Fitting a minibinder to a DUF4440 domain-containing protein

A helical surface that mixes hydrocarbon, exposed backbone and charge poses a chemical problem: a binder must cover the oily parts without crowding them or stranding polar groups away from water. Here a 68-residue minibinder meets such a site on a DUF4440 domain-containing protein from Alphaproteobacteria.

The target sequence is: MTKTLTPRQIVDQAYEALLKNGDVDGFLAHFDENSVLVEAPSLPYGGTFKGRDTIKAAIGGVFQYYSALTLTTEAITEGDGWVIAYGTFSATTARTGKTVTMPLAEVWKFNGDKVALLHPVYSDTKAVIDALA

The starting binder is: SDAELIKEISRSSVDFLDELGVDDEDEAVRLLGKYLKEKGLVREKTPKIVIKIIYSVAKDLLEARRRQ

All structures and outcomes here are model predictions, untested by experiment. Each round edits the best design so far, called the template. At the start, the binder's first helix lies against target Q64 and Y65, a loop reaches target S67 and A94, and its third helix spans target G22, V24, K56 and F63.

Round 1 makes I53Y and I54G. Which is predicted to bind more strongly, variant or template? The template, by far. In it, binder I53 nestles among target L18, G22, V24 and F63, and binder I54 rests on target Q64. The variant has no reliable placement. Tyrosine may be too bulky for that oily patch, while glycine removes a side chain and tends to loosen helices.

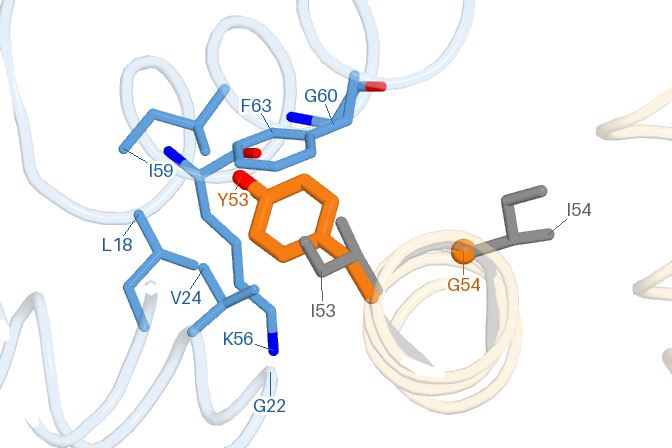
I53Y and I54G overlaid on the template's pose near target L18, V24 and F63, with old side chains gray, new ones orange and target residues blue. Here and below, any dashes link polar atoms that lie close in one sampled model; only those that persist from model to model count as bonds in the text.

Is the round 2 variant, with D23E, I49M, K52N and I53V, predicted to be the better binder? Yes, and it becomes the template. Binder I49 only grazed the target, whereas flexible M49 settles against target N21, G22 and F63. The smaller V53 gives up target L18 but keeps its other partners. Binder N52 preserves lysine's hydrogen bond to the target N21 backbone, and position 23 stays clear of the interface. Methionine's reach is a plausible, unisolated cause.

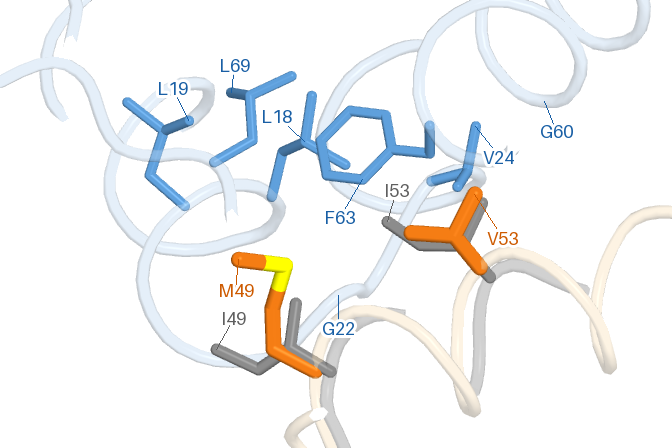
I53V and I49M near target L18, G22, V24 and F63.

Round 3 tries D2P, I6M, N52D and V53Y: tighter or looser? Far looser, the model predicts, and the variant's position is uncertain. The edits remove binder D2's salt bridge to target R95, reshape the side chain lying on target Q64 and Y65, and put a negative charge where binder N52 bonded to backbone. Tyrosine at 53 again raises the suspicion of crowding.

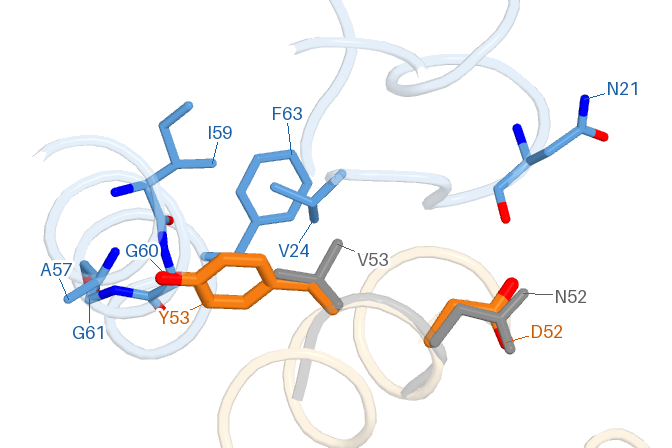
V53Y and N52D overlaid on the template's pose near target N21, V24 and F63.

How do D2N, I6V, N52V and V57A in round 4 rank against the template? Far below it in predicted binding. Binder N2 trades the target R95 salt bridge for a hydrogen bond to the target L132 backbone, while V6 keeps isoleucine's partners. Binder V52 cannot hydrogen-bond through its side chain, and A57 falls short of target K56. A new contact between binder L5 and target R95 apparently cannot repay these losses.

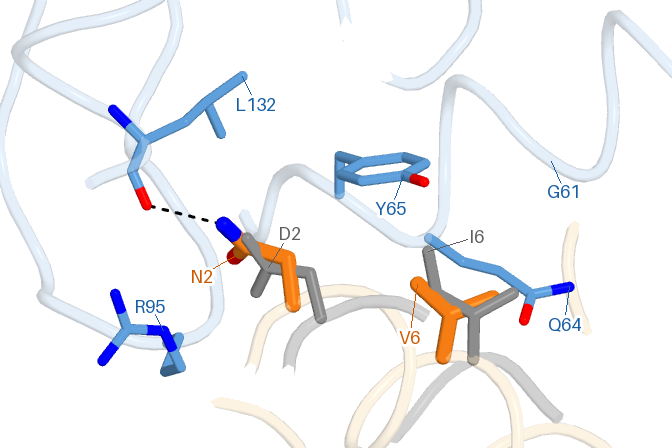
D2N and I6V near target Q64, Y65, R95 and L132.

Do A3V and K45N in round 5 improve predicted binding? No, it is comparable, and the template stays. Neither position had a steady partner before; now binder V3 just brushes target Y65, and N45 still has none. Binder V57 slips off target K56, but binder D60 also leaves the like-charged target D25, so small effects may cancel.

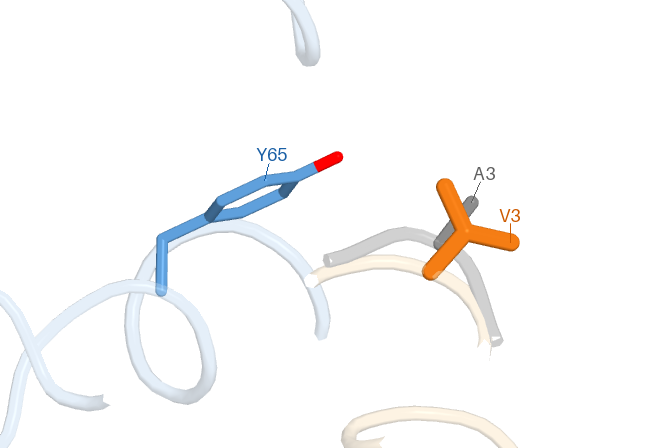
A3V beside target Y65.

Does the modelled grip tighten or loosen with D2Q, I6T, R43M and D60E in round 6? It loosens greatly, leaving no dependable arrangement. Glutamine cannot form binder D2's salt bridge, and threonine offers target Q64 and Y65 less hydrocarbon. Methionine replaces an arginine lying on target S67 and A94, while glutamate lengthens the acid paired with target K56. Any of these could contribute.

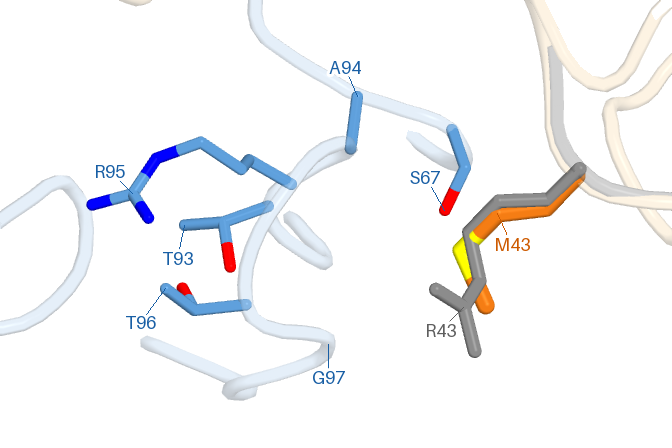
R43M near target S67, A94 and R95.

Round 7 brings I6M, I9Y, M49Q and N52S. Which design appears stronger? The template, by a wide predicted margin. Binder M6 moves from target Q64 and Y65 to G61, and Y9 leans on target Q64, which isoleucine only grazed. Polar Q49 loses target N21 and F63, and short S52 loses the backbone hydrogen bond. Binder V50 gains target F63, but V53 leaves target V24 and D2 leaves target R95. Poorer cover of the oily patch may be part of the cost.

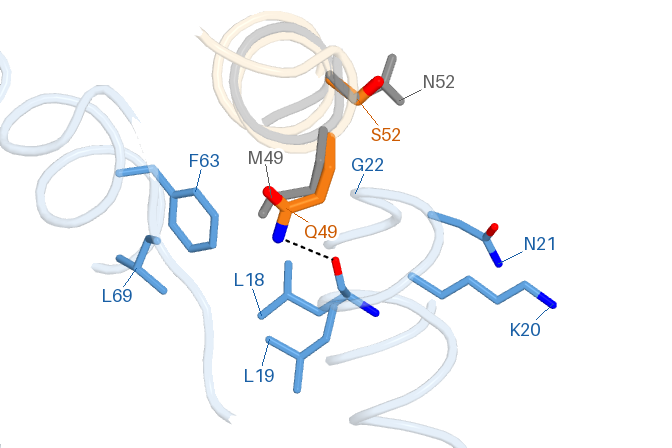
M49Q and N52S near target N21, G22 and F63.

Is round 8, with T46S, V50Y, N52Q and V57G, predicted to bind better? No, far worse, with no trustworthy docking. Binder T46 and V50 only skimmed the target around S67, so a large ring at 50 may lack room. Glutamine lengthens the side chain bonded to target N21, and glycine removes the one touching target K56 while probably weakening the third helix.

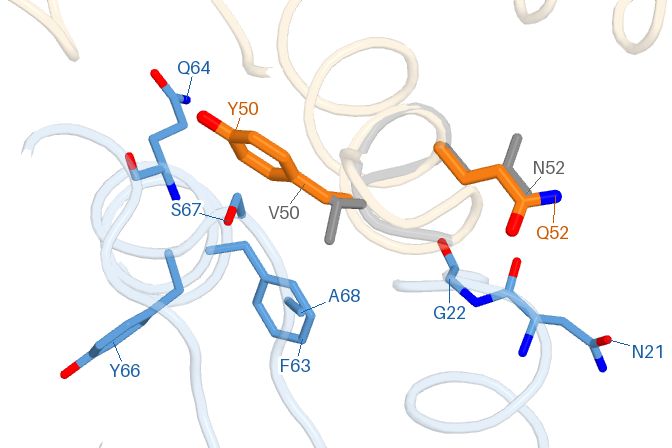
V50Y and N52Q overlaid on the template's pose near target N21, F63 and S67.

Tighter or looser after D2L, I9F, S10I and V57I in round 9? Much looser by prediction, and the complex is poorly defined. Leucine cannot pair with target R95 as binder D2 does. Positions 9 and 10, previously just within reach of target Q64, become bulkier, as does position 57 beside target K56. Added hydrocarbon evidently need not help, though the culprit is unresolved.

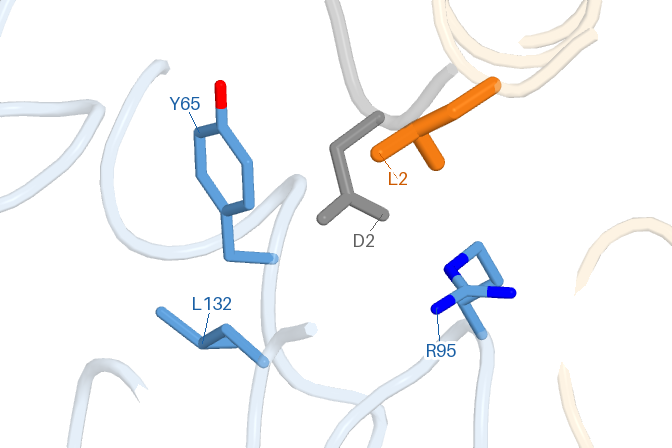
D2L near target Y65, R95 and L132.

Where does round 10, with K7F, K45N, N52K and V57I, rank against the template? It is predicted to bind more strongly, and all its edits carry forward. The binder shifts on the target. Previously without partners, positions 7 and 45 now engage: F7 covers target T54 and A57, and N45 meets target S67 and hydrogen-bonds to the target A94 backbone. Binder K52 bonds to the backbone of target G22 as well as N21, and I57 extends from target K56 to A57.

Binder A3 and I6 also gather on target A57, with I6 leaving target Q64, and D2 exchanges its salt bridge for a hydrogen bond to target Y65. Alanine's small side chain lets hydrophobic groups approach a helix closely, which may favor this arrangement. K45N and V57I appeared earlier without a gain, so context seems to matter.

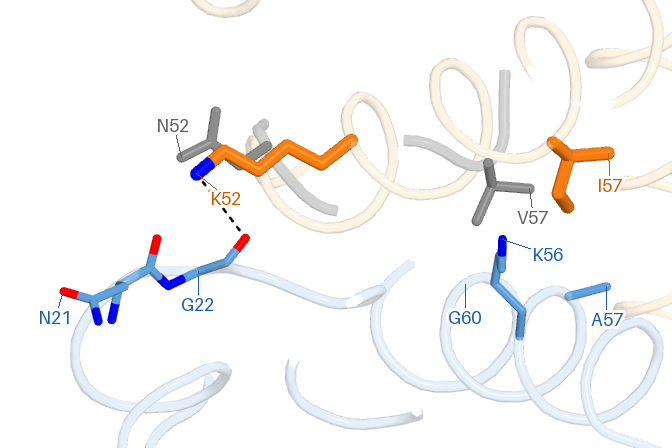
N52K and V57I near target N21, G22, K56 and A57.

Do L5F, I6T, F7M and K52Y in round 11 give a better predicted binder? No, a far worse one that cannot be placed with confidence. Binder L5 was marginal, near target Q64, but I6 and F7 covered target T54, A57 and G60. Threonine and methionine probably cover that stretch less well, and tyrosine lacks the amine with which binder K52 bonded to backbone.

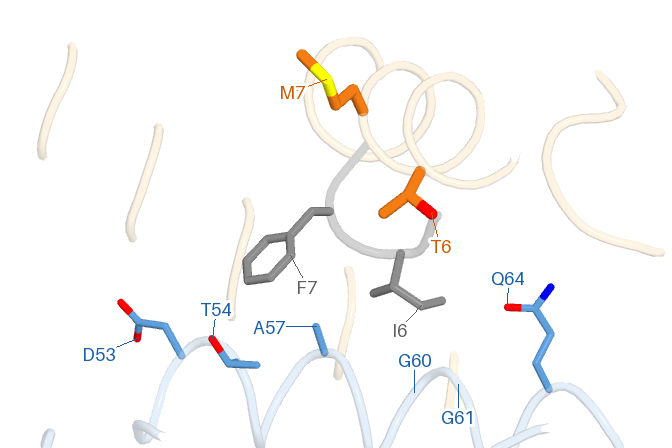
I6T and F7M overlaid on the template's pose near target T54, A57 and G60.

Round 12 pairs V50Y with K52S. Tighter or looser? Looser, according to the model. Binder Y50 keeps valine's partners, target F63 and Q64, adding target G60 and a hydrogen bond to Q64. Binder S52, however, loses lysine's backbone bonds. Despite gains in the loop, binder N45 loses its bond to target A94, and A3 and F7 lose target A57 and T54 respectively. A local gain can apparently be outweighed elsewhere.

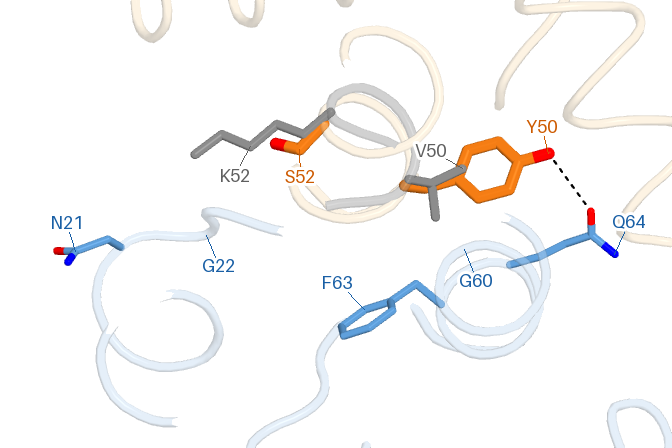
V50Y and K52S near target N21, G22, F63 and Q64.

With F7H, N45D, K52E and V53L in round 13, is the variant or the template stronger? The template is predicted far stronger, and the variant has no settled position. Histidine makes the ring over target A57 more polar. The acids at binder 45 and 52 cannot donate hydrogen bonds to backbone carbonyls as asparagine and lysine can. Leucine may also crowd valine's place between target V24, K56 and G60.

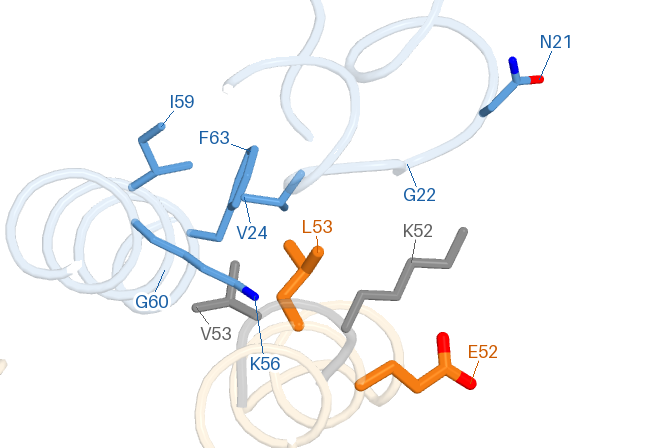
V53L and K52E near target G22, V24, K56 and G60.

Is the D2Y and V53I variant of round 14 predicted to be better? No, far worse. Binder Y2 spreads over target G61, Q64 and Y65 but loses aspartate's hydrogen bond to Y65. Binder I53 adds target I59 to valine's partners, while N45 loses its bond to target A94 and S56 no longer leans on target K56. The extra bulk may displace the binder, although the contacts hardly explain so large a drop.

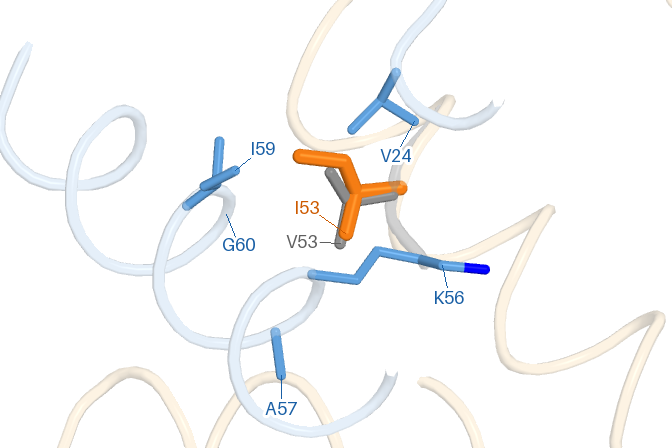
V53I among target V24, K56, I59 and G60.

What do A3V and E25K in round 15 do to predicted binding? They tighten it, and this variant becomes the template. Binder V3 reaches target F49 and A58 as well as alanine's partner, target A57. On the second helix, where binder E25 had no steady contact, K25 forms a salt bridge with target D23. Binder K52 lets go of target N21 but retains G22. Either edit could supply the gain. Unlike in round 5, valine now faces a hydrophobic surface, presumably because of the shifted pose.

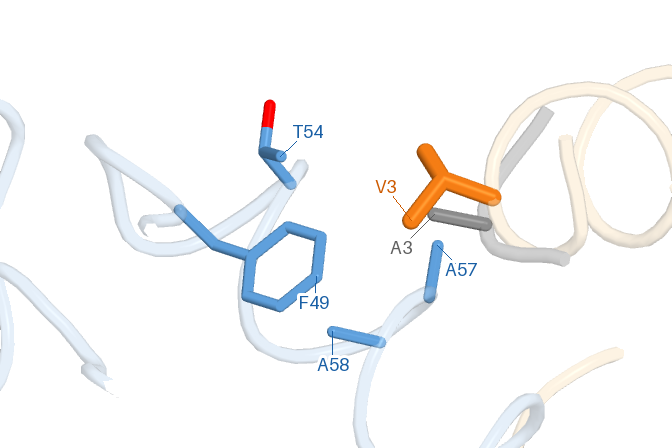
A3V near target F49, A57 and A58.

How does round 16, with D2Y, D18E, E19K and M49S, compare with the template? Its predicted binding is far weaker. Binder Y2 abandons aspartate's hydrogen bonds to target Q64 and Y65, turning toward target Y45, A58 and G61. Binder S49 keeps target F63 but cannot span to L18 and G22, and K52 loses its backbone bond. Binder positions 18 and 19 remain off the interface, which points toward the other edits.

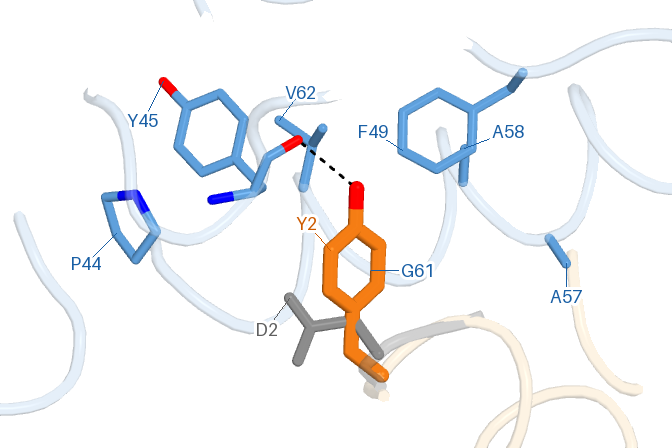
D2Y near target Y45, A58 and G61.

Are D2Q and S56R in round 17 expected to improve binding? No, the prediction is far worse. Binder Q2 still touches target Y65 but loses aspartate's hydrogen bonds. Binder R56 gains target V24 and a salt bridge to target D25, yet forfeits serine's hydrogen bonds and brings a positive charge beside target K56. An attractive new ion pair does not guarantee a net gain.

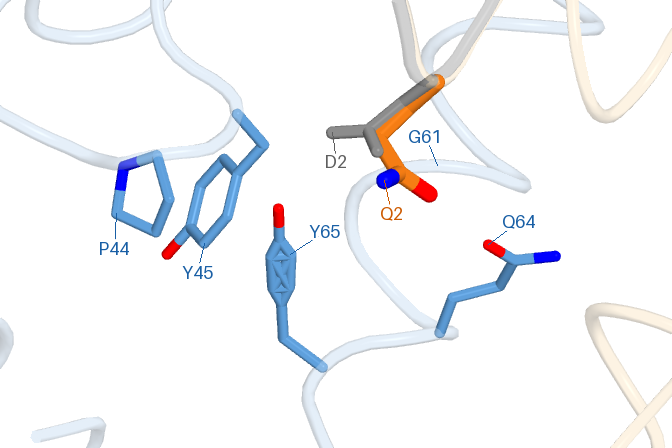
D2Q near target Q64 and Y65.

Tighter or looser with I6T and S56Y in round 18? Far looser in the model, with no credible placement. Threonine makes the side chain over target A57 and G60 smaller and more polar. Tyrosine keeps a hydroxyl but holds it much farther out, probably beyond the spot where binder S56 bonds to target D25 and K56.

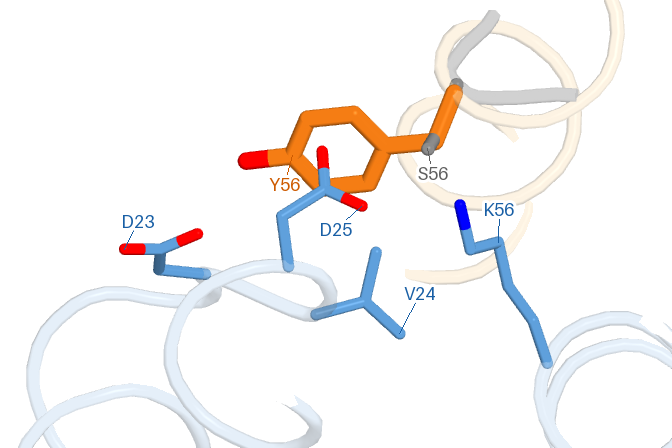
S56Y overlaid on the template's pose near target V24, D25 and K56.

Round 19 makes K25R, R43Y, P47D and V53N. Which design binds more strongly in the prediction? The template does. Binder R25 switches its salt bridge from target D23 to D25, and Y43 exchanges a bond to the target Q64 backbone for contact with target A94. Binder D47 stays on target F63 and S67 and bonds to the backbone of target Y66 and L69. Binder N53 bonds to the target K56 backbone but leaves target V24, and K52 loses its bond to target G22. The new polar contacts may not repay the cost of shedding water and uncovering hydrocarbon.

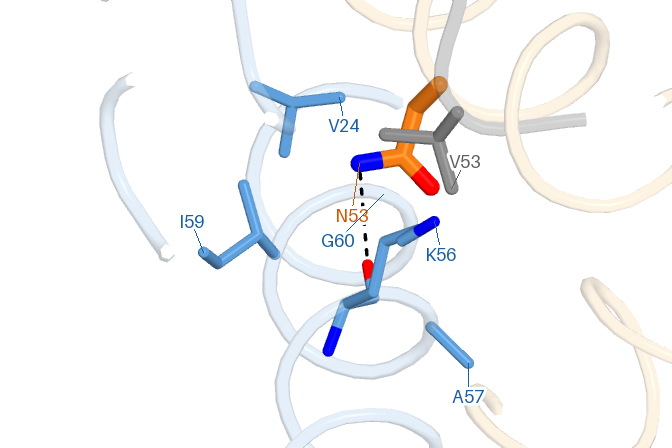
V53N near target V24, K56 and G60.

The best design overall is therefore that of round 15, predicted to bind far better than the start, with a confidently modelled interface. It carries A3V, K7F, D23E, E25K, K45N, I49M, I53V and V57I, with position 52 back at lysine.

Its sequence is: SDVELIFEISRSSVDFLDELGVEDKDEAVRLLGKYLKEKGLVRENTPKMVIKVIYSIAKDLLEARRRQ

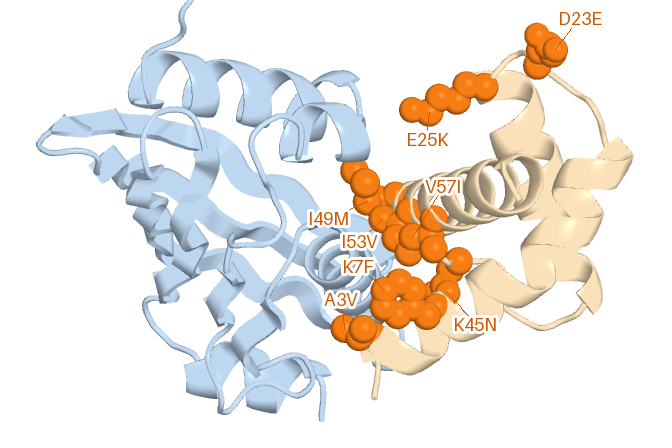
The final complex, with the target pale blue, the binder pale orange and side chains that differ from the start as orange spheres.

What does this target want from a binder? The predictions favor hydrophobic cover sized to the surface. Binder V3, I6, F7 and I57 surround target A57, flexible M49 spans target L18, G22 and F63, and compact V53 fits between target V24 and G60, with P47 and V50 also on target F63. Around these, they favor well-placed polar groups: binder D2 bonding to target Q64 and Y65, small S56 between target D25 and K56, D60 paired with target K56, K25 paired with target D23, and a hydrogen-bond donor such as K52 at the target G22 backbone.

The predictions disfavor replacing binder D2 or I6, large side chains at 50, 53 or 56, polar ones at 49 or 53, acids at 52, and glycine in the third helix. Because edits always came in groups, these preferences are inferences about combinations, firmest where the same pattern recurs.